# Minibinder variants against HNS binding protein

The target is HNS binding protein from unclassified Studiervirinae.

Target sequence: MAMTKRGRVSFDFKFVMTSEEEADFQRDLLLLSRKVLEGGASGLEKAFVEAALEGGLEAALELNLKQGIQKLIKTECTVEGLVPANVQVTV

Starting binder sequence: NSKKPQKFSQETLDELIEIILDLLEAIEDYFRKGKDEIEFAHLLVRLTIALLKDYADQAGKDDLIKALDKRLAEFEKEYEEKVAAQ

Backbone model:
């Protein structure tokens, strides 16, 4: 007989970026912007560029954190028998 | 001349300014090809110039800020002419 349990985990986080990391992030976003213009970018990549254009580095970082933390939870918390579901990240 | 605190080193600001200027040229060329999405290109020019002015202000490049204001004004005329021709 199989047994299933459901649980919920919530935590707060803090992200700190150095000035050099901010500059690297800006450079990456500018290169990505050129990729969007040239027609090779994915929908997510376009969303990063649009976020950066509308709300600056902060908006792009918020989107990047949401995507990165969601992926991290799915990859690092998926073990035999444990399946992360409905992963929601608010920034 | 701006007294705004520098977020990045002068060297980094100068590098970013160069990259953004190259991007601005690419956006203007995209707009001038006249294919599709001229409203998207117009938005990109305005926002890219706004970003460039912010970094130029942090870098203390008042002459560049003045040149960018003129460049935007000329682009807005170009945009208005293209819209009127449709």
């Amino acid at each position: 007989m199989a047994m299933t349990k459901r649980g919920r985990v919530s935590f707060d986080f803090k992200f700190v970026m150095t000035s050099e990391e901010e500059a690297d992030f800006q450079r990456d976003l500018l290169l990505l912007s050129r990729k969007v213009l040239e027609g090779g970018a994915s929908g997510l990549e376009k969303a990063f560029v649009e976020a950066a254009l509308e709300g600056g580095l902060e908006a792009a970082l918020e989107l990047n954190l949401k995507q990165g933390i969601q992926k991290l939870i799915k990859t690092e918390c998926t073990v035999e028998g444990l399946v992360p579901a409905n992963v929601q990240v608010t920034v | 001349n701006s007294k705004k605190p520098q977020k990045f080193s002068q060297e980094t600001l100068d590098e970013l300014i160069e990259i953004i200027l190259d991007l601005l040229e690419a956006i203007e060329d995209y707009f001038r090809k006249g294919k599709d999405e001229i409203e998207f290109a117009h938005l990109l020019v305005r926002l890219t110039i706004a970003l460039l002015k912010d970094y130029a202000d942090q870098a203390g490049k008042d002459d560049l800020i003045k040149a960018l204001d003129k460049r935007l004004a000329e682009f807005e005329k170009e945009y208005e002419e293209k819209v009127a021709a449709q």

All structures and outcomes here are computed predictions, not assay measurements.

## Round 1: isoleucine 27 to threonine

Ile27, in the binder's first helix, rests against target Leu37. With threonine in its place, predicted binding goes up, and this becomes the best design so far. Thr27 touches the same leucine with a smaller, more polar side chain, so the contacts alone don't explain the gain.

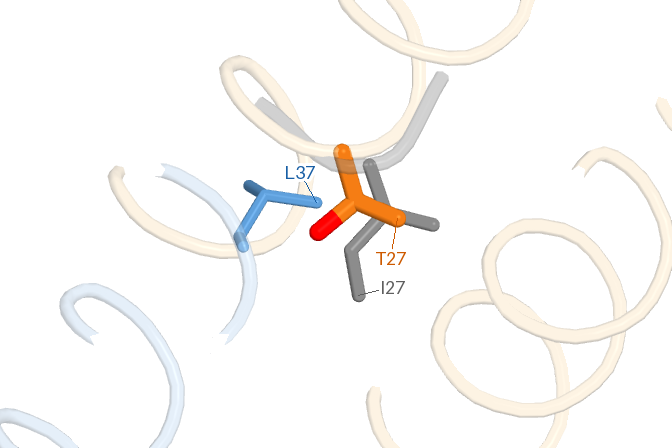
Isoleucine 27 (gray) to threonine (orange), with target Leu37 in blue. In every panel, a dashed line is a polar contact in that particular model; some don't hold up in repeat predictions, and the text doesn't count them.

## Round 2: aspartate 36 to valine

Binder Asp36 sits in a loop and has no lasting contact with the target. Adding valine here should make binding tighter, so the mutation is carried forward with Thr27.

Val36 meets target Leu37, and binder Tyr30 picks up target Glu38. A small hydrophobic side chain probably suits the leucine better than a carboxylate, which is costly to take out of water.

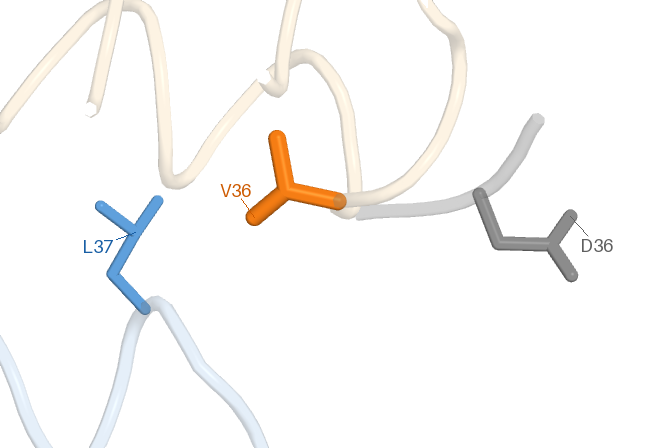
Aspartate 36 to valine beside target Leu37, with the old binder overlaid on the new pose.

## Round 3: threonine 27 to tyrosine

Binder Thr27 lies against target Leu37. With tyrosine there, the modelled association seems to deteriorate sharply, and threonine stays. The variant cannot be placed reliably on the target, leaving no contacts to interpret, but the aromatic ring may simply be too big for the site.

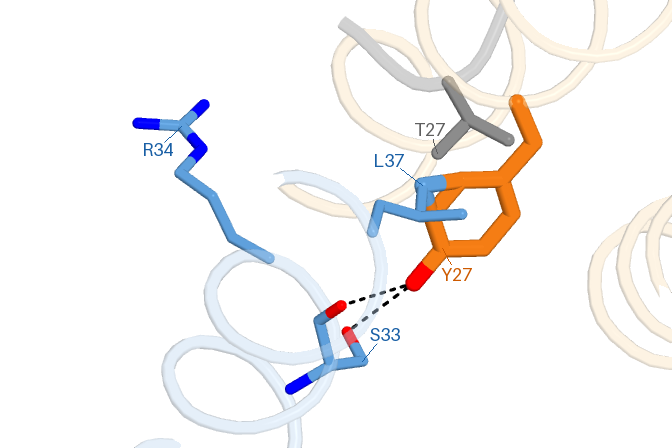
Threonine 27 to tyrosine, with target Ser33, Arg34 and Leu37.

## Round 4: leucine 72 to glutamate

Leu72, in the binder's third helix, makes no consistent target contact. According to the structural model, glutamate leaves binding essentially unaffected, and it is not kept. Glu72 finds no partner on the target either, which likely explains why the new charge matters so little.

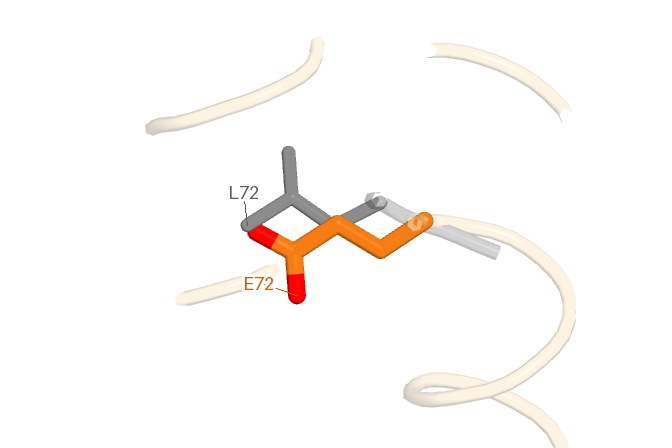
Leucine 72 to glutamate, with no target residue near enough to draw.

## Round 5: threonine 27 to methionine

Methionine replaces the binder's Thr27, which touches target Leu37. The variant's predicted affinity decreases, so the best design so far is unchanged.

Met27 still reaches Leu37, but contacts shift elsewhere. Binder Lys7 gains a backbone hydrogen bond to target Ser19, and binder Leu47 meets target Glu54, while binder Phe8 and Ile19 lose target Ser19 and Arg27, respectively. The longer side chain may nudge the helix into a poorer fit.

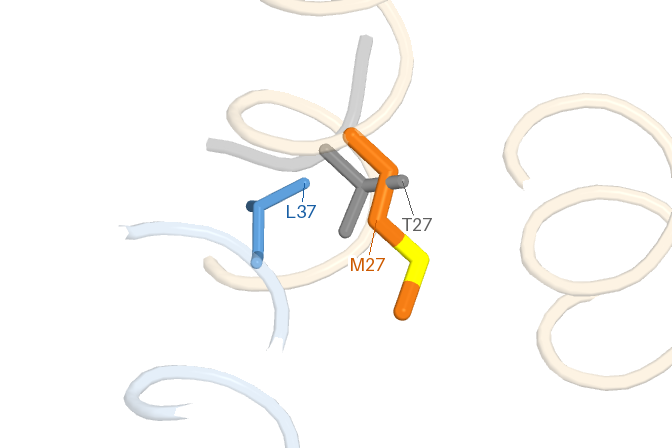
Threonine 27 to methionine, next to target Leu37.

## Round 6: leucine 44 to methionine

Leu44, in the binder's second helix, contacts target Leu53. On swapping it for methionine, predicted binding stays put, and leucine is retained.

Met44 lies against target Ser33 and Leu37 instead. Binder Phe40 and Leu47 gain target Lys46 and Glu54, respectively, while binder Ile19 loses target Arg27. These exchanges appear to cancel out.

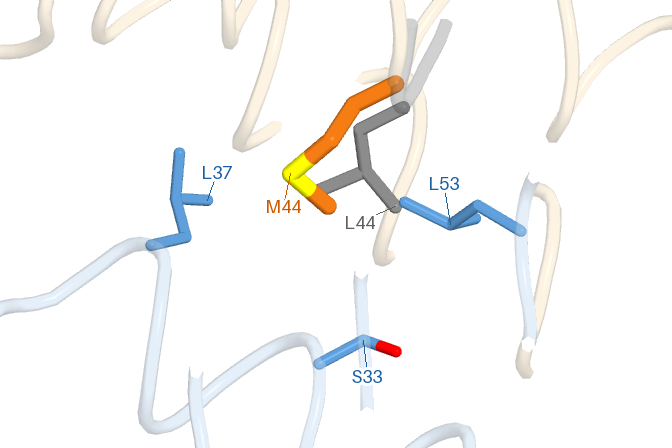
Leucine 44 to methionine, with target Ser33, Leu37 and Leu53.

## Round 7: isoleucine 20 to glycine

Binder Ile20, in the first helix, presses against target Leu30. Putting glycine here should make binding tighter, and Gly20 joins Thr27 and Val36 in the best design so far.

Glycine only grazes Leu30, but binder Leu23 now reaches that residue, binder Ile19 gains target Leu31, and binder Phe8 gains target Gln26. Glycine usually costs helix stability, yet here removing the side chain plausibly lets the helix settle closer, so that other residues pack better.

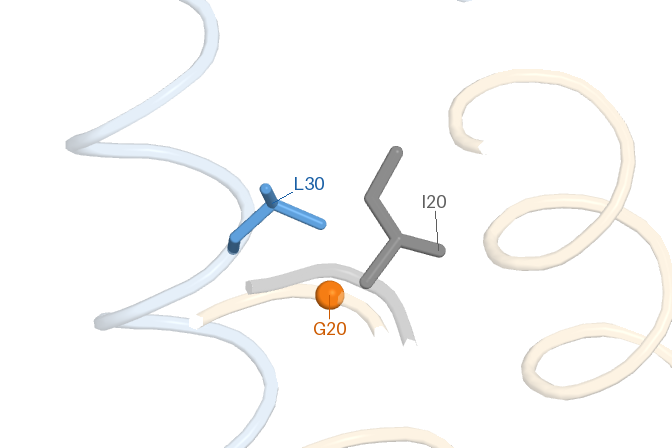
Isoleucine 20 to glycine, opposite target Leu30.

## Round 8: threonine 27 to isoleucine

Binder Thr27, still beside target Leu37, goes back to the starting residue. With isoleucine, the modelled association seems to hold, and Thr27 is kept.

Ile27 only brushes Leu37, and binder Phe40 loses its contact with that leucine. Threonine's advantage from round 1 doesn't show with Val36 and Gly20 present, which suggests that it depends on the surrounding sequence.

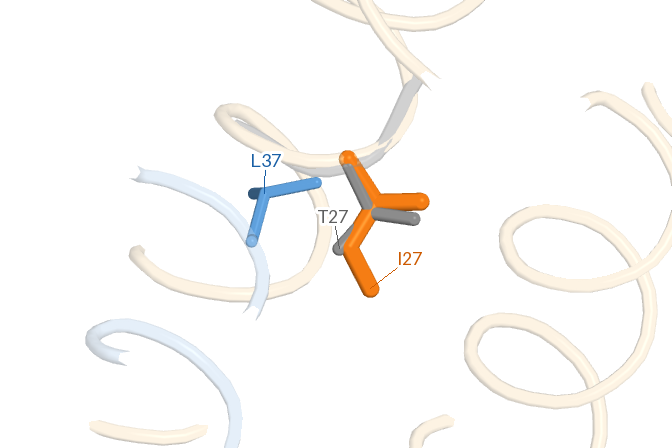
Threonine 27 to isoleucine, beside target Leu37.

## Round 9: leucine 16 to glutamine

In the best design so far, first-helix Leu16 leans on target Arg27. The model predicts that glutamine leaves binding much as it is, so leucine stays.

Gln16 keeps that contact. Binder Glu15 loses its packing and salt bridge with Arg27, and binder Tyr55 stops packing against target Gln26. New contacts from binder Phe40 to target Val49 and binder Leu51 to target Leu30 may compensate.

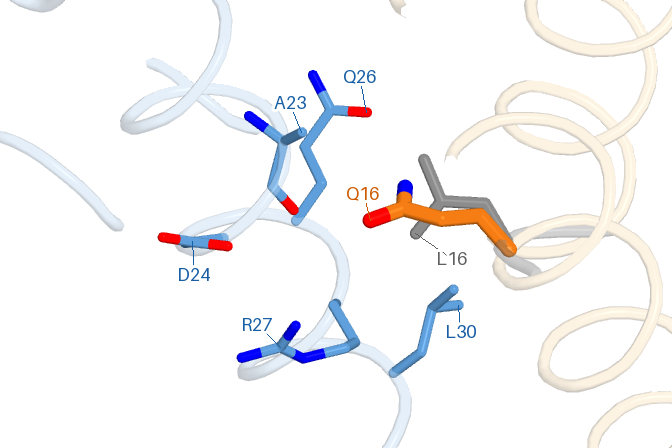
Leucine 16 to glutamine, with target Ala23, Asp24, Gln26, Arg27 and Leu30.

## Round 10: lysine 7 to histidine

Lys7, in the binder's N-terminal loop, lies against target Glu22 and forms a salt bridge with it. The histidine variant's predicted affinity is maintained, and lysine is retained. His7 touches and hydrogen bonds to both target Ser19 and Glu22, with a backbone hydrogen bond to Ser19 too, perhaps offsetting the lost charge pair.

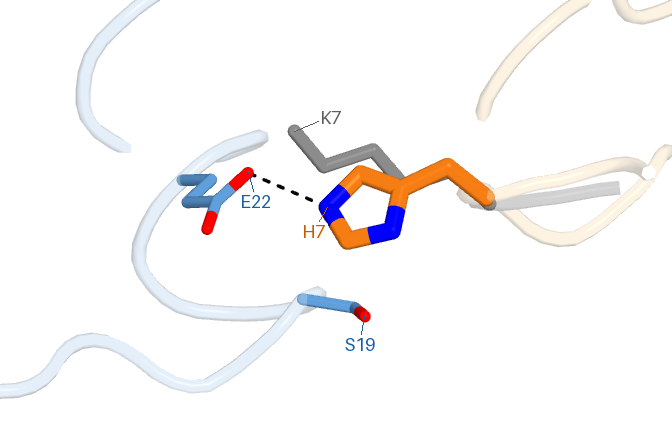
Lysine 7 to histidine, with target Ser19 and Glu22.

## Round 11: lysine 7 to arginine

Arginine replaces binder Lys7, the salt-bridge partner of target Glu22. Computed binding stays level, so the mutation is not adopted. Arg7 forms the same salt bridge without the packing contact, suggesting that either positive side chain can serve.

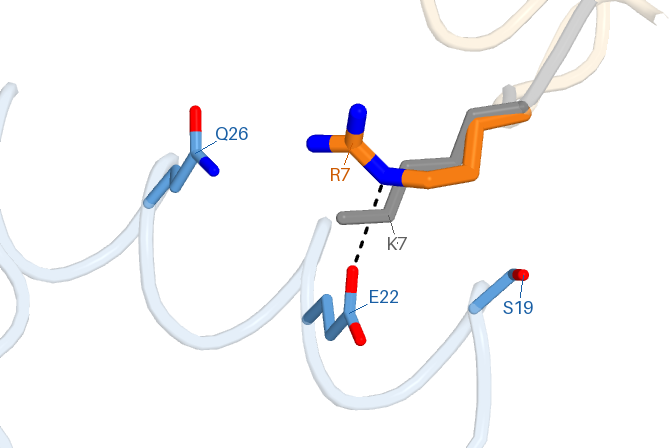
Lysine 7 to arginine, with target Ser19, Glu22 and Gln26.

## Round 12: glycine 20 to arginine

Binder Gly20 makes only glancing contact with target Leu30. Adding arginine here is expected to make binding much weaker, and glycine stays.

The model finds no trustworthy arrangement for this complex. A long, charged side chain facing a leucine probably holds the helix off the target, which fits the gain from removing isoleucine.

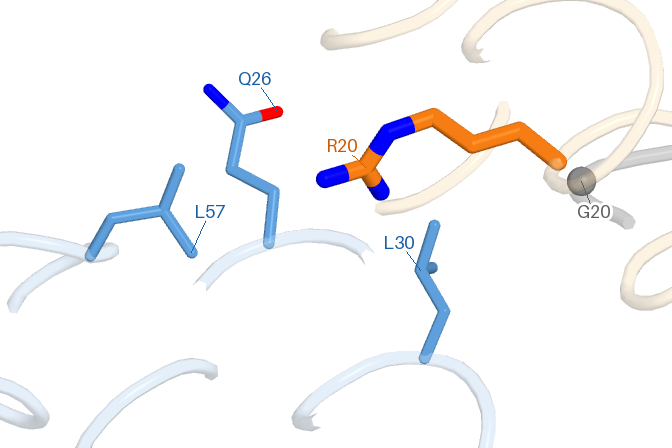
Glycine 20 to arginine, with target Gln26, Leu30 and Leu57.

## Round 13: glutamate 15 to leucine

Glu15, in the binder's first helix, packs against target Arg27 and pairs with its charge. With leucine, the predicted association seems to hold steady, and glutamate is kept. Leu15 hardly reaches Arg27, so the salt bridge apparently adds little, as is common where water competes for the charges.

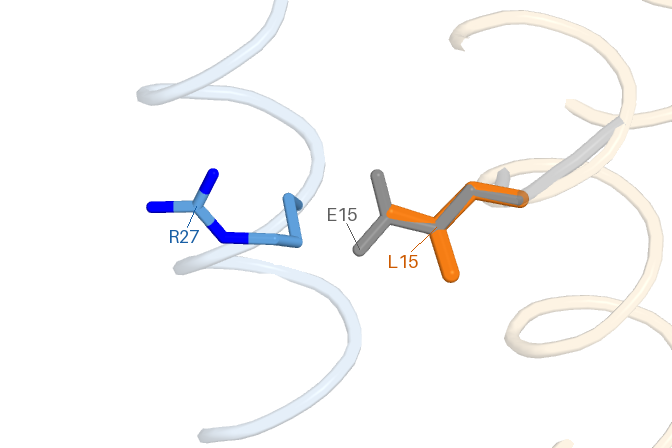
Glutamate 15 to leucine, near target Arg27.

## Round 14: lysine 7 to glutamine

Binder Lys7, paired with target Glu22, becomes a neutral glutamine. According to the model, this leaves binding about the same, and lysine remains. Gln7 hydrogen bonds to Glu22 and makes a backbone hydrogen bond to target Ser19. As with histidine, polar contacts seem able to stand in for the salt bridge.

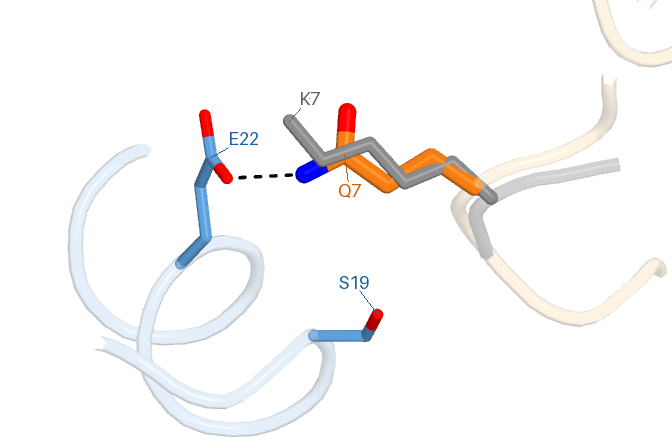
Lysine 7 to glutamine, with target Ser19 and Glu22.

## Round 15: leucine 47 to phenylalanine

Leu47, in the binder's second helix, sits on target Ala52 and Leu53. The phenylalanine variant's computed affinity is roughly maintained, so it is not carried forward.

Phe47 keeps both contacts and adds target Leu29 and Leu57, while binder Leu51 gains target Leu30. However, binder Leu44 and Tyr55 lose their packing against target Ser33 and Gln26, respectively. The ring seems to fit at some cost to its neighbours.

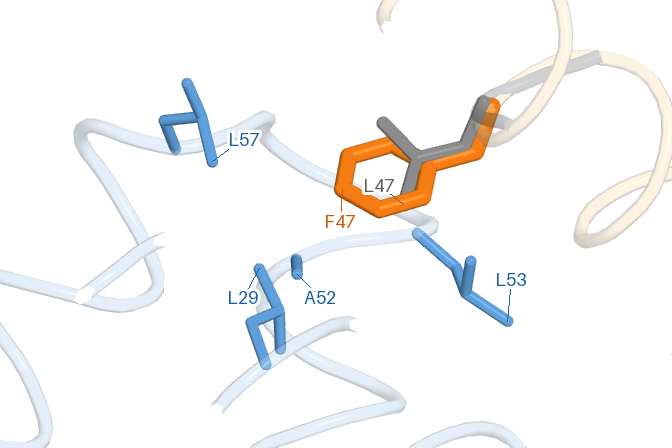
Leucine 47 to phenylalanine, with target Leu29, Ala52, Leu53 and Leu57.

## Round 16: threonine 27 to valine

Valine swaps the hydroxyl of binder Thr27, next to target Leu37, for a methyl group. Predicted binding stays put, and threonine is retained. Val27 touches the same leucine with nearly the same shape, so size probably matters more here than the hydroxyl.

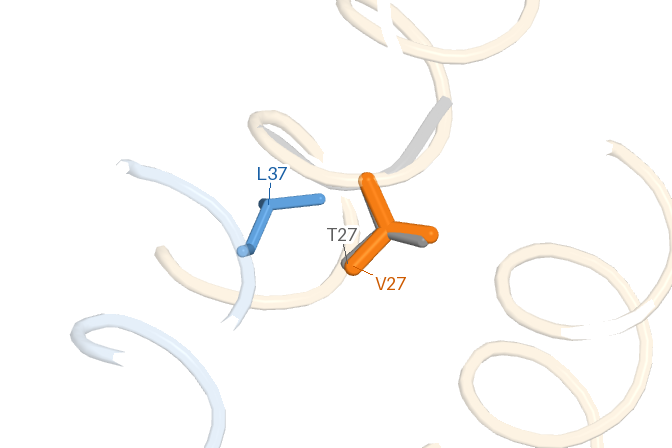
Threonine 27 to valine, against target Leu37.

## The best design and what the target wants

The best design overall comes from round 7 and combines isoleucine 27 to threonine, aspartate 36 to valine and isoleucine 20 to glycine. It is predicted to bind far better than the start, with a confidently modelled interface.

Final binder sequence: NSKKPQKFSQETLDELIEIGLDLLEATEDYFRKGKVEIEFAHLLVRLTIALLKDYADQAGKDDLIKALDKRLAEFEKEYEEKVAAQ

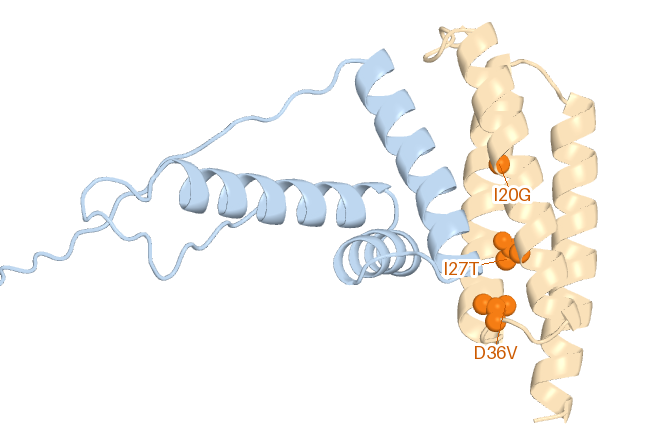
The final complex, with the target pale blue, the binder pale orange and the mutated positions 20, 27 and 36 as orange spheres.

The predictions favor a largely hydrophobic binder face laid along the target's helices. Binder Ile19 and Leu23 cover target Leu30 and its neighbours, while binder Thr27, Tyr30, Val36 and Phe40 surround target Leu37. On the binder's second helix, Phe40, Leu43, Leu44 and Leu47 gather around target Leu53, and Leu51 meets target Leu57. Binder Phe8 and Tyr55 both engage target Gln26. Many of these positions are never varied, so their roles rest on modelled contacts alone.

Among the binder residues tried, the predictions favor glycine at 20, hydrophobic valine over aspartate at 36, and a compact, beta-branched side chain at 27, where threonine, valine and isoleucine are comparable in the final background. They tolerate several polar or positive residues at 7, leucine at 15, glutamine at 16, methionine at 44 and phenylalanine at 47, with no clear gain from any. What they disfavor is long or bulky side chains where the first helix approaches target Leu30 and Leu37: methionine at 27 and, much more strongly, tyrosine at 27 or arginine at 20.